# Side-chain changes in a nanobody against a colicin D immunity domain protein

The target is a colicin D immunity protein domain-containing protein from the Chryseobacterium group.

Target sequence: MNITRRELINICNRFLDDKISKEEIIHFATSVMFDDEDKYECEDEIVEEILAQWDNVHTQSKINTNSIKLLRNALLKMEL

Starting nanobody, numbered sequentially rather than by an antibody scheme: QVQLQESGGGLVQAGGSLRLSCAASGTIGKIILSGWYRQAPGKERELVAGITSNGSTNYADSVKGRFTISRDNAKNTVYLQMNSLKPEDTAVYYCAVRTREYDGGYRWKWYWGQGTQVTVSS

The two are predicted to dock like this:
Amino acid sequence: MNITRRELINICNRFLDDKISKEEIIHFATSVMFDDEDKYECEDEIVEEILAQWDNVHTQSKINTNSIKLLRNALLKMEL
Amino acid sequence: QVQLQESGGGLVQAGGSLRLSCAASGTIGKIILSGWYRQAPGKERELVAGITSNGSTNYADSVKGRFTISRDNAKNTVYLQMNSLKPEDTAVYYCAVRTREYDGGYRWKWYWGQGTQVTVSS
């Protein structure tokens, strides 16, 4: 599965709708980053950087309503 | 191309310690993470410990508090300090590196060492 900006927009929306938790976002990022079975691919440097920030214990404070809303909006503008 | 050279495996008594090393060489693109995976006979390969380019670490629950991953960027080498070893830690340990490479586009690519045997006797 290729992790695209659209997949990250979907994850952001699910977080903002209270359908997934901060911990679920972190687990997703870790699973993608350390996937050794070729389940996930990433062809986008922006997506890679976001996944790395979500996986990083020192930057996980950025997983909050205000920051995720800003990120989702920035990703939406890139998709135009 | 990245080549990985593992060292430090062997036989050790339960409660003992080993330090694994993995030196990377060749045409090294951007390394996004380095890690150690292990595979015991009849089991699937599992992540033991990983370290990302921004310094984040991840450990399997079974090794937390006993194993420590670290790296020396000047030597392109990653280490796994394994303390308080148990017979359950017996496996082939593989060094792995995930890179970002540009070849007409952006791609993630895995490179693997050949593995080093760790055997913990009771």

All structures here are computed, and each gain or loss in binding is a prediction for that variant, not a measurement.

## T57I

T57I is predicted to bind better than the starting design. Neither side chain at this CDR2 position keeps in contact with the target, but the neighbours gain hydrogen bonds: binder N54 to the target's A52 and N56, and binder S56 to the target's D55. In CDR3, Y106 gives up some packing. Isoleucine may help indirectly by settling CDR2 against the target. This candidate becomes the parent, the design on which the next change is made.

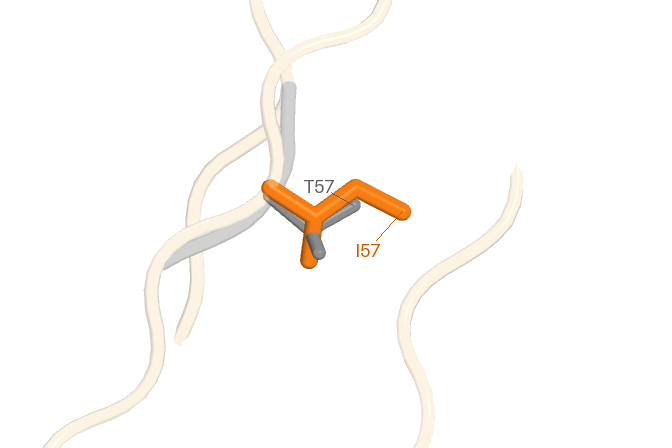
T57I, with the old side chain in gray and the new in orange; target residues, blue in these close-ups, are too distant to appear here. In every panel, a dashed line is a polar contact in that particular model; the discussion ignores those that don't recur across predictions.

## N58H

With N58H, the candidate scores above its parent. The CDR2 asparagine packs against target F34 and hydrogen-bonds to target D55, and histidine does both while also reaching target T30. A flat ring with polar nitrogens seems well suited to a spot between an aromatic residue and a carboxylate. Elsewhere, binder Y106 recovers its packing and W108 loses a hydrogen bond to target E48. H58 is carried forward alongside I57.

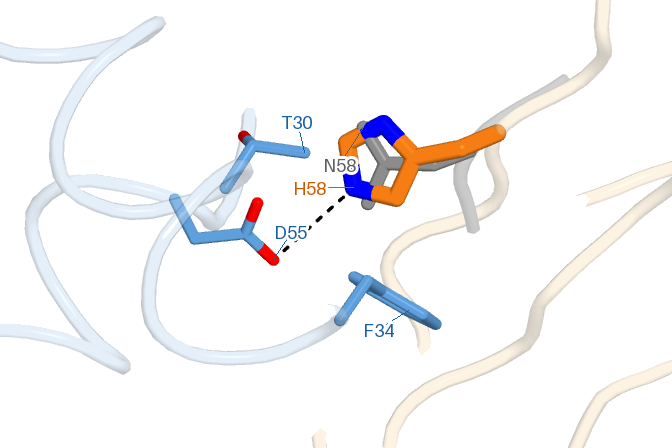
N58H with target T30, F34 and D55.

## W110N

W110N is predicted to bind worse than the parent. In CDR3, the tryptophan lies across target F34, D35 and D36 and hydrogen-bonds to the backbone of D35. Asparagine trades all of this for a hydrogen bond to target D38, and the contacts of binder R98 and W108 shift. A small amide probably cannot make up for the surface that the indole covers, so W110 stays.

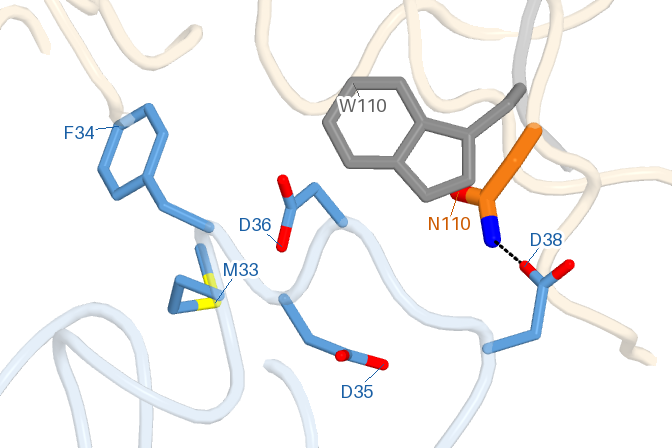
W110N with target M33, F34, D35, D36 and D38.

## T52I

The T52I candidate scores far below the parent. Threonine in this CDR2 position rests on target F34, while isoleucine touches M33 and D55 as well. However, binder N54 loses its hydrogen bonds to target N56. The extra bulk may crowd the loop, and it puts a hydrocarbon beside a carboxylate that favors polar company. The parent keeps T52.

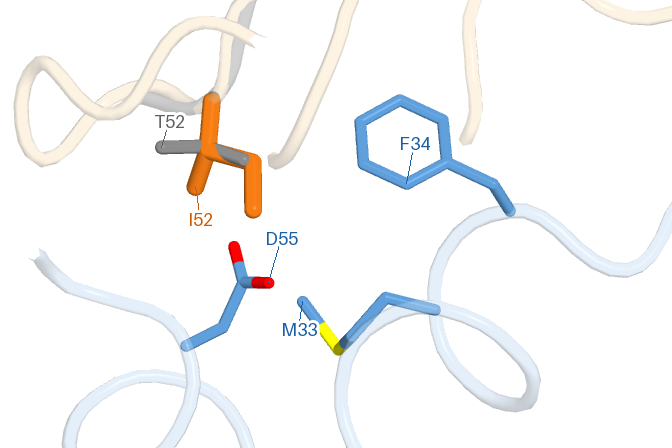
T52I with target M33, F34 and D55.

## W110Y

Predicted binding is far worse with W110Y. Tyrosine still packs on target D36, but lacks the tryptophan's packing on F34 and D35 and its bond to the D35 backbone. As with asparagine here, binder R98 moves from the backbone of target Y40 to that of D35. Being aromatic is apparently not enough, and the indole's shape and NH may both matter. The contacts do not explain why tyrosine fares worse than asparagine. The change is dropped.

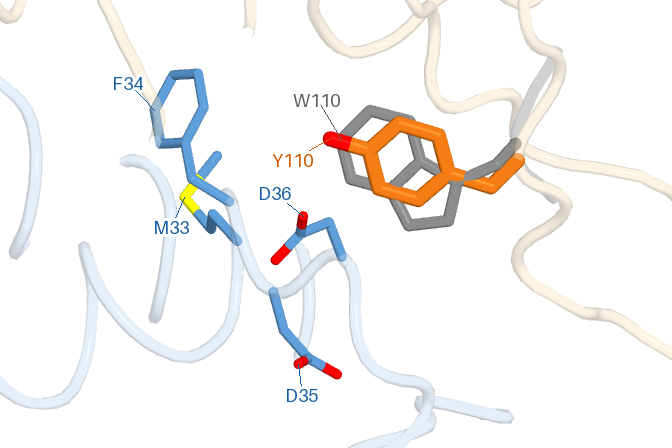
W110Y with target M33, F34, D35 and D36.

## G50L

G50L scores far below the parent and is discarded. The glycine, at the start of CDR2, only grazes target F34, and with leucine the complex has no reliable predicted arrangement. There are thus no new contacts to interpret, but the absence of a side chain may be what leaves room for the target's phenyl ring.

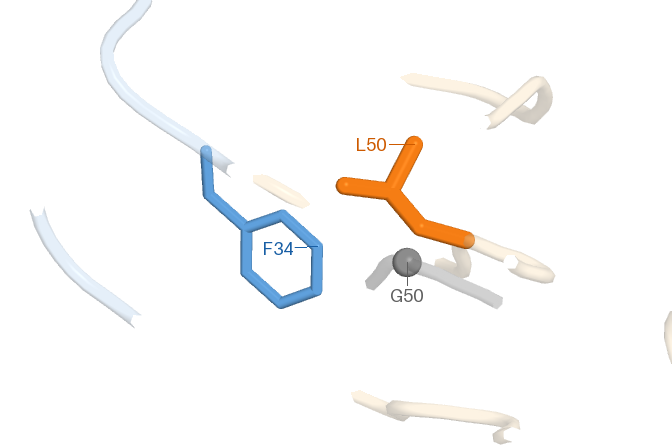
G50L with target F34.

## S34P

The S34P candidate is predicted to bind far worse. The binder's serine, in CDR1, makes only glancing contact with the target's F34, yet with proline the nanobody cannot be placed with confidence. Proline removes a backbone NH and restricts the chain, so it may distort the strand that positions the adjacent binder L33. Serine is retained.

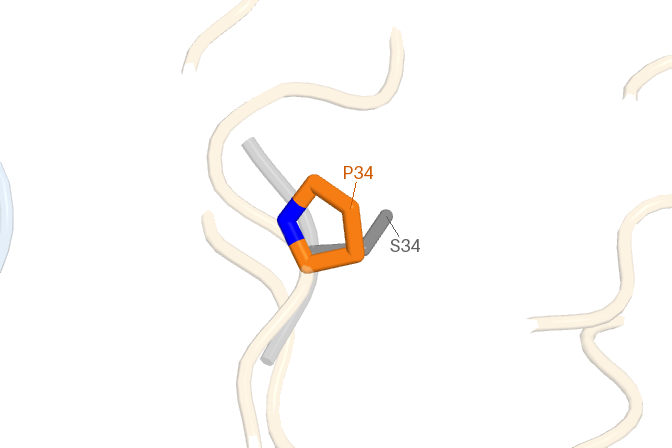
S34P, with no target residue near enough to be drawn.

## H58Y

Making H58Y leaves the candidate scoring far below the parent. Tyrosine touches target T30 but loses the histidine's packing on F34 and its hydrogen bond to D55. Binder N54 also lets go of target A52 and N56. The longer ring likely cannot fit against F34 while presenting its hydroxyl to D55. H58 remains.

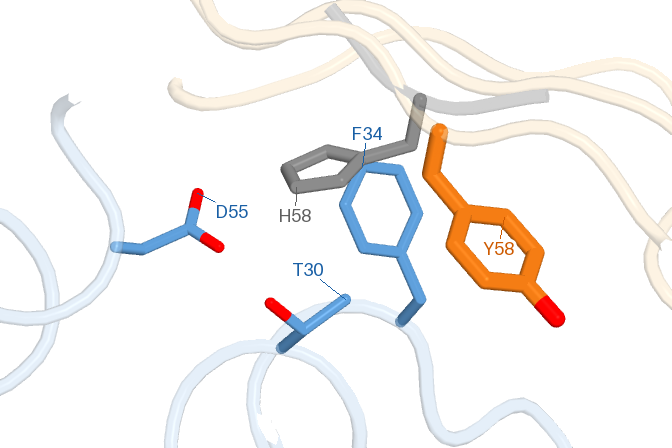
H58Y with target T30, F34 and D55.

## R98N

R98N is predicted to bind far worse than the parent and is set aside. This CDR3 arginine hydrogen-bonds to the backbone of target V32, M33 and Y40, whereas the asparagine variant yields no dependable binding geometry. A long, positive side chain suits backbone carbonyls on such an acidic surface, and asparagine presumably lacks the reach, the charge or both.

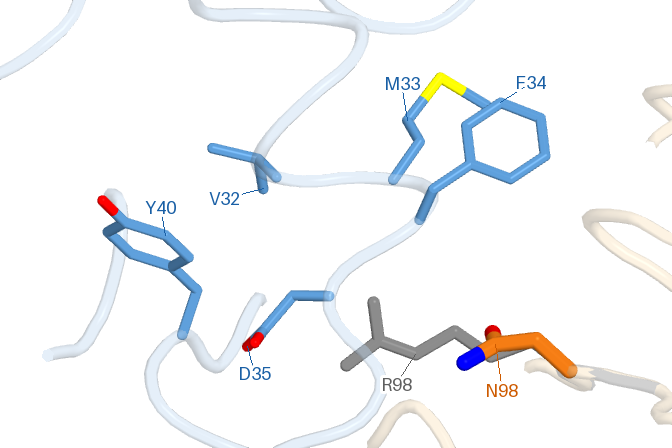
R98N with target V32, M33, F34, D35 and Y40.

## S56D

With S56D, the candidate scores far below the parent. The CDR2 serine hydrogen-bonds to both the backbone and side chain of target D55 and packs on target N56. Aspartate keeps the packing and finds the backbone of target V57, but it loses the bonds to D55 and brings a negative charge close to that carboxylate. Binder N54 loses its hydrogen bonds too. Repulsion is the likely cause, and the parent keeps its serine.

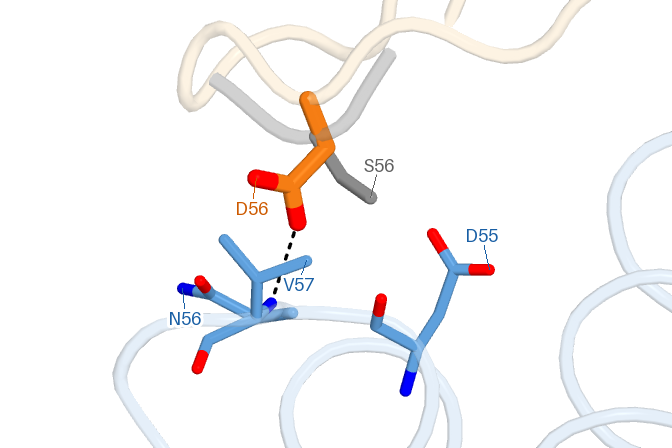
S56D with target D55, N56 and V57.

## S34T

S34T scores about level with the parent. Like serine, threonine just brushes the target's F34, so this position seems to accept an extra methyl group. Binder W108 gains a backbone hydrogen bond with target C42, while binder N54 loses its bonds to target A52 and N56. That loss comes with no net penalty here, which cautions against blaming N54 alone in other candidates. The change is not adopted.

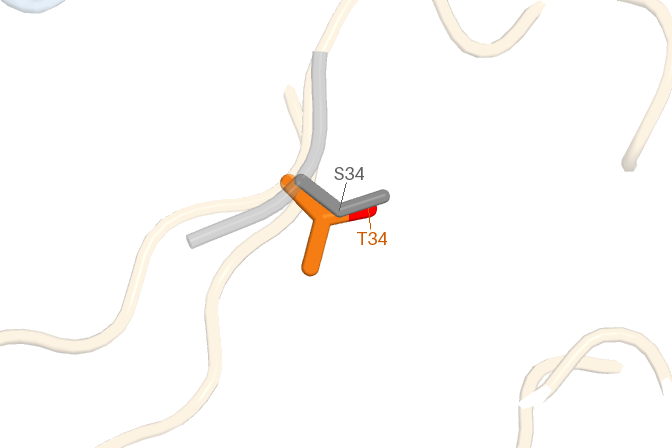
S34T, with no target residue within drawing distance.

## H58Q

The prediction for H58Q is far worse binding. Glutamine preserves the packing on target T30 and F34 but not the hydrogen bond to D55. Nearby, binder L33 loses contact with target M33, and W110 with target F34. Asparagine and histidine both bond to D55 from this position, whereas tyrosine and glutamine do not, which suggests that a precisely placed donor matters. Histidine stays.

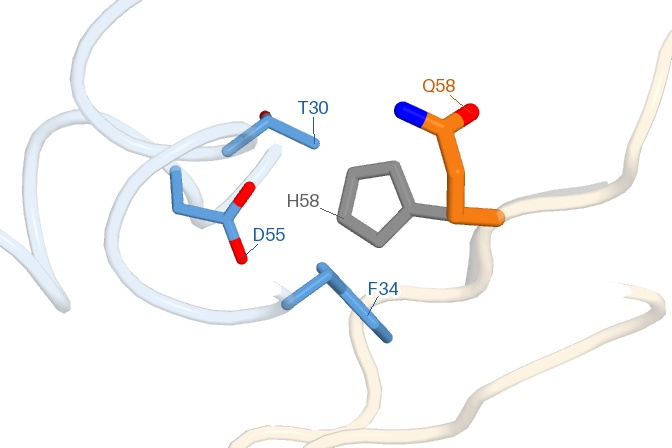
H58Q with target T30, F34 and D55.

## T52K

T52K scores far below the parent. Lysine forms a salt bridge with target D55 and hydrogen-bonds to the backbone of A52 and D55, but abandons the threonine's packing on F34. Binder N54 again loses its hydrogen bonds. Since isoleucine also scores far below threonine, the simplest reading is that this position needs a small side chain, even when a larger one brings a complementary charge. T52 is kept.

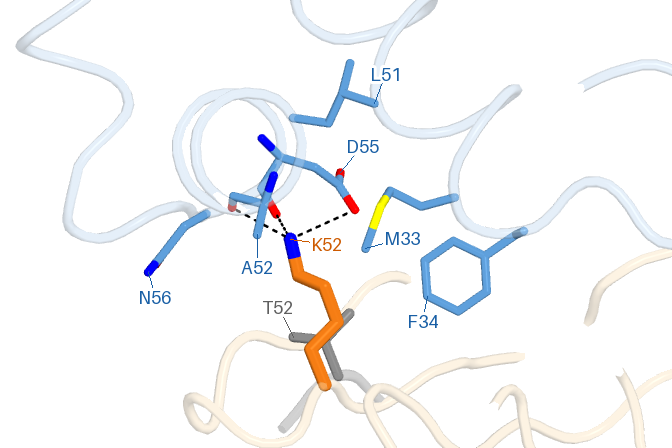
T52K with target M33, F34, L51, A52, D55 and N56.

## R98K

The R98K candidate is predicted to bind about as well as the parent. Lysine retains the arginine's bonds to the backbone of target V32 and M33, though not to Y40. Binder W108 loses contact with target M33 and picks up E41 and a hydrogen bond to E48. Set beside R98N, this suggests that a long cation reaching V32 and M33 is what counts, with the Y40 bond dispensable. The parent continues with arginine.

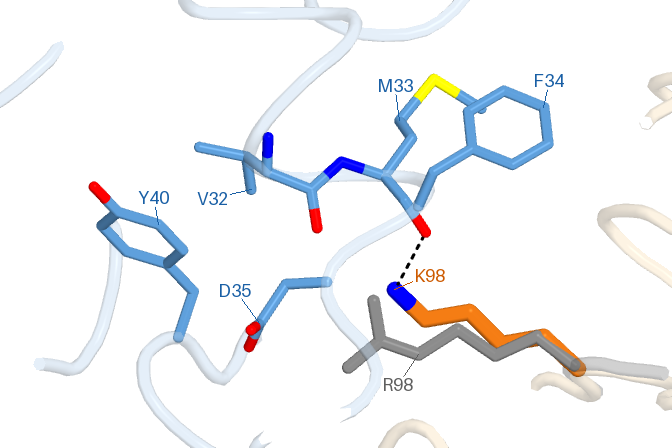
R98K with target V32, M33, F34, D35 and Y40.

## G50Y

G50Y is predicted to bind far worse and is not kept. Glycine lightly touches target F34, and tyrosine, like leucine, leaves the docking uncertain. That both an aliphatic and an aromatic side chain have this effect points to a lack of space, although smaller replacements are untested.

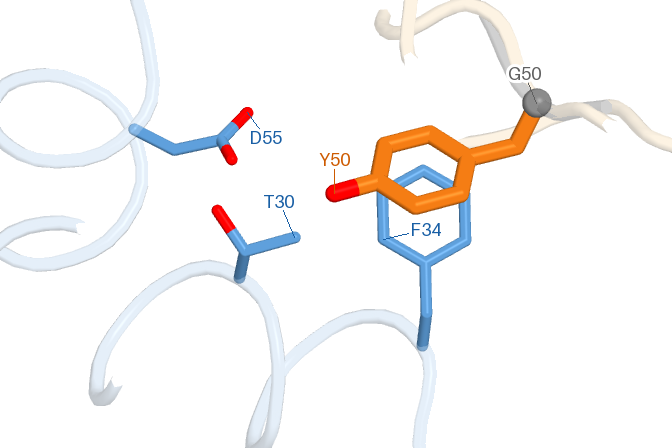
G50Y laid onto the parent's pose, with target T30, F34 and D55.

## L33G

With L33G, the candidate falls far below the parent. The CDR1 leucine packs against target M33 and F34, and glycine makes no lasting contact. Binder R98 and W108 also lose their hold on target M33, and added contacts from binder R100 to target E45 and E48 do not compensate. Leucine probably supplies a hydrophobic core around which its neighbours are arranged, and it stays.

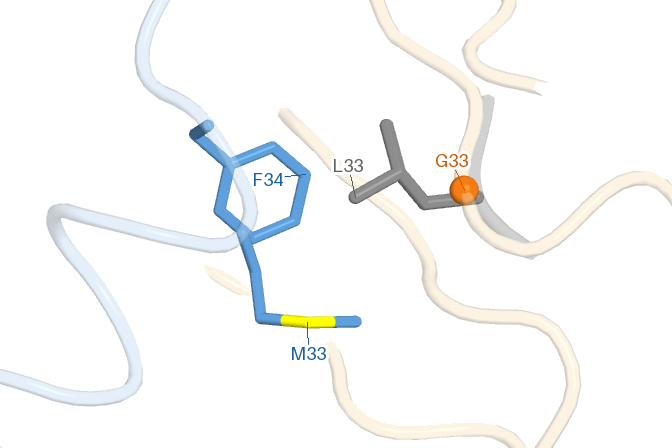
L33G with target M33 and F34.

## Y106P

Y106P is predicted to bind better than the parent. The CDR3 tyrosine lies along target C42, E43, D44, E45 and E48 and hydrogen-bonds to E48, while proline touches only E43. In exchange, binder K30 forms a salt bridge with target E48, and binder R100 hydrogen-bonds to the backbone of target C42 and E43. Removing the large ring may open this acidic patch to the basic side chains, and proline may also stiffen the loop. P106 joins I57 and H58 in the parent.

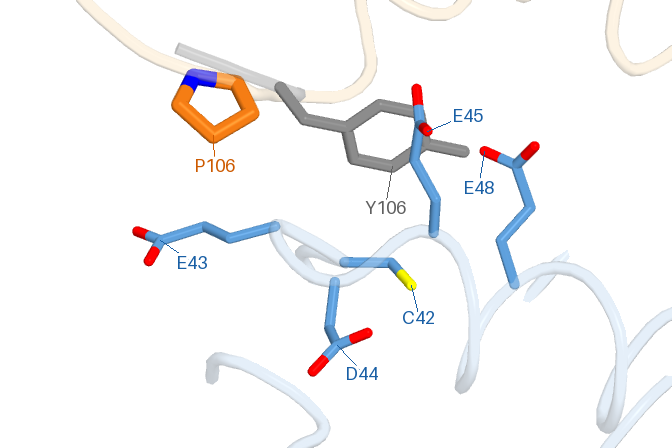
Y106P with target C42, E43, D44, E45 and E48.

## S56N

S56N scores much the same as the parent. Asparagine keeps the serine's hydrogen bonds to target D55 and its packing on the target's N56, and adds a bond to the backbone of target V57. Aspartate, similar in size, scores far lower, so the likely requirement is a neutral side chain able to donate to D55. The V57 bond brings no evident gain, and serine is retained.

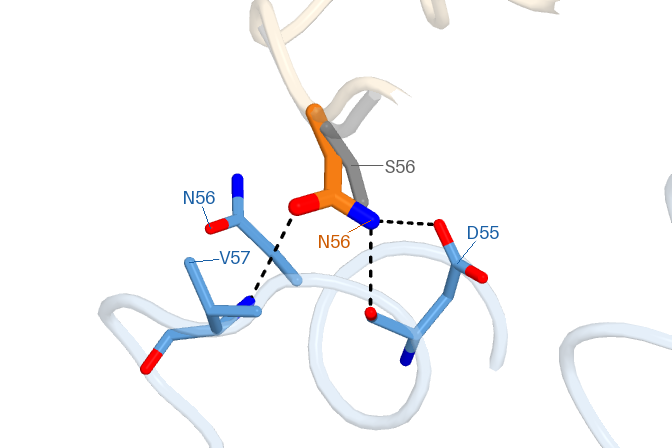
S56N with target D55, N56 and V57.

## The resulting design

The best design carries T57I, N58H and Y106P. It is predicted to bind far better than the starting nanobody, with a confidently modelled interface.

Final sequence: QVQLQESGGGLVQAGGSLRLSCAASGTIGKIILSGWYRQAPGKERELVAGITSNGSIHYADSVKGRFTISRDNAKNTVYLQMNSLKPEDTAVYYCAVRTREYDGGPRWKWYWGQGTQVTVSS

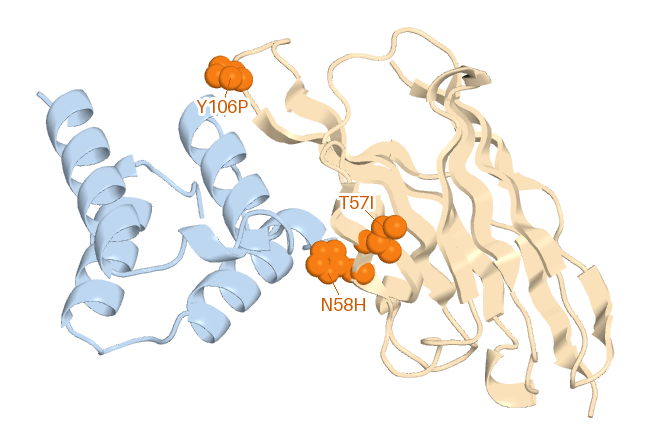
The final complex, with the target in pale blue, the binder in pale orange and the side chains that differ from the start as orange spheres.

## What this target wants from a binder

The predictions favor close hydrophobic packing around the target's M33 and F34. The binder supplies it with leucine at 33 and tryptophan at 110, supported by L47 and W108. Room seems to matter as much as contact: glycine at binder position 50, threonine at 52, and serine or threonine at 34 all suit this patch.

Around that core, the favored partners are hydrogen-bond donors and positive charges. Target D55 is best served by histidine at binder position 58 and serine or asparagine at 56, with isoleucine at 57 apparently helping indirectly. The backbone of target V32 and M33 calls for arginine or lysine at 98. The acidic stretch from target E43 to E48 pairs with binder K30 and R100, and proline at 106 is preferred to tyrosine beside it. Framework Y37, R45 and W112 contact target D36, though no candidate tests them.

The predictions argue against bulk at binder positions 50 and 52, proline at 34, a negative charge beside target D55, and residues at 58 that miss its carboxylate. They also disfavor stripping the side chain from 33, putting a short neutral residue at 98, or swapping the tryptophan at 110 for tyrosine or asparagine. Extra contacts alone are a poor guide, since a larger side chain can touch more of this target and still be predicted to bind worse.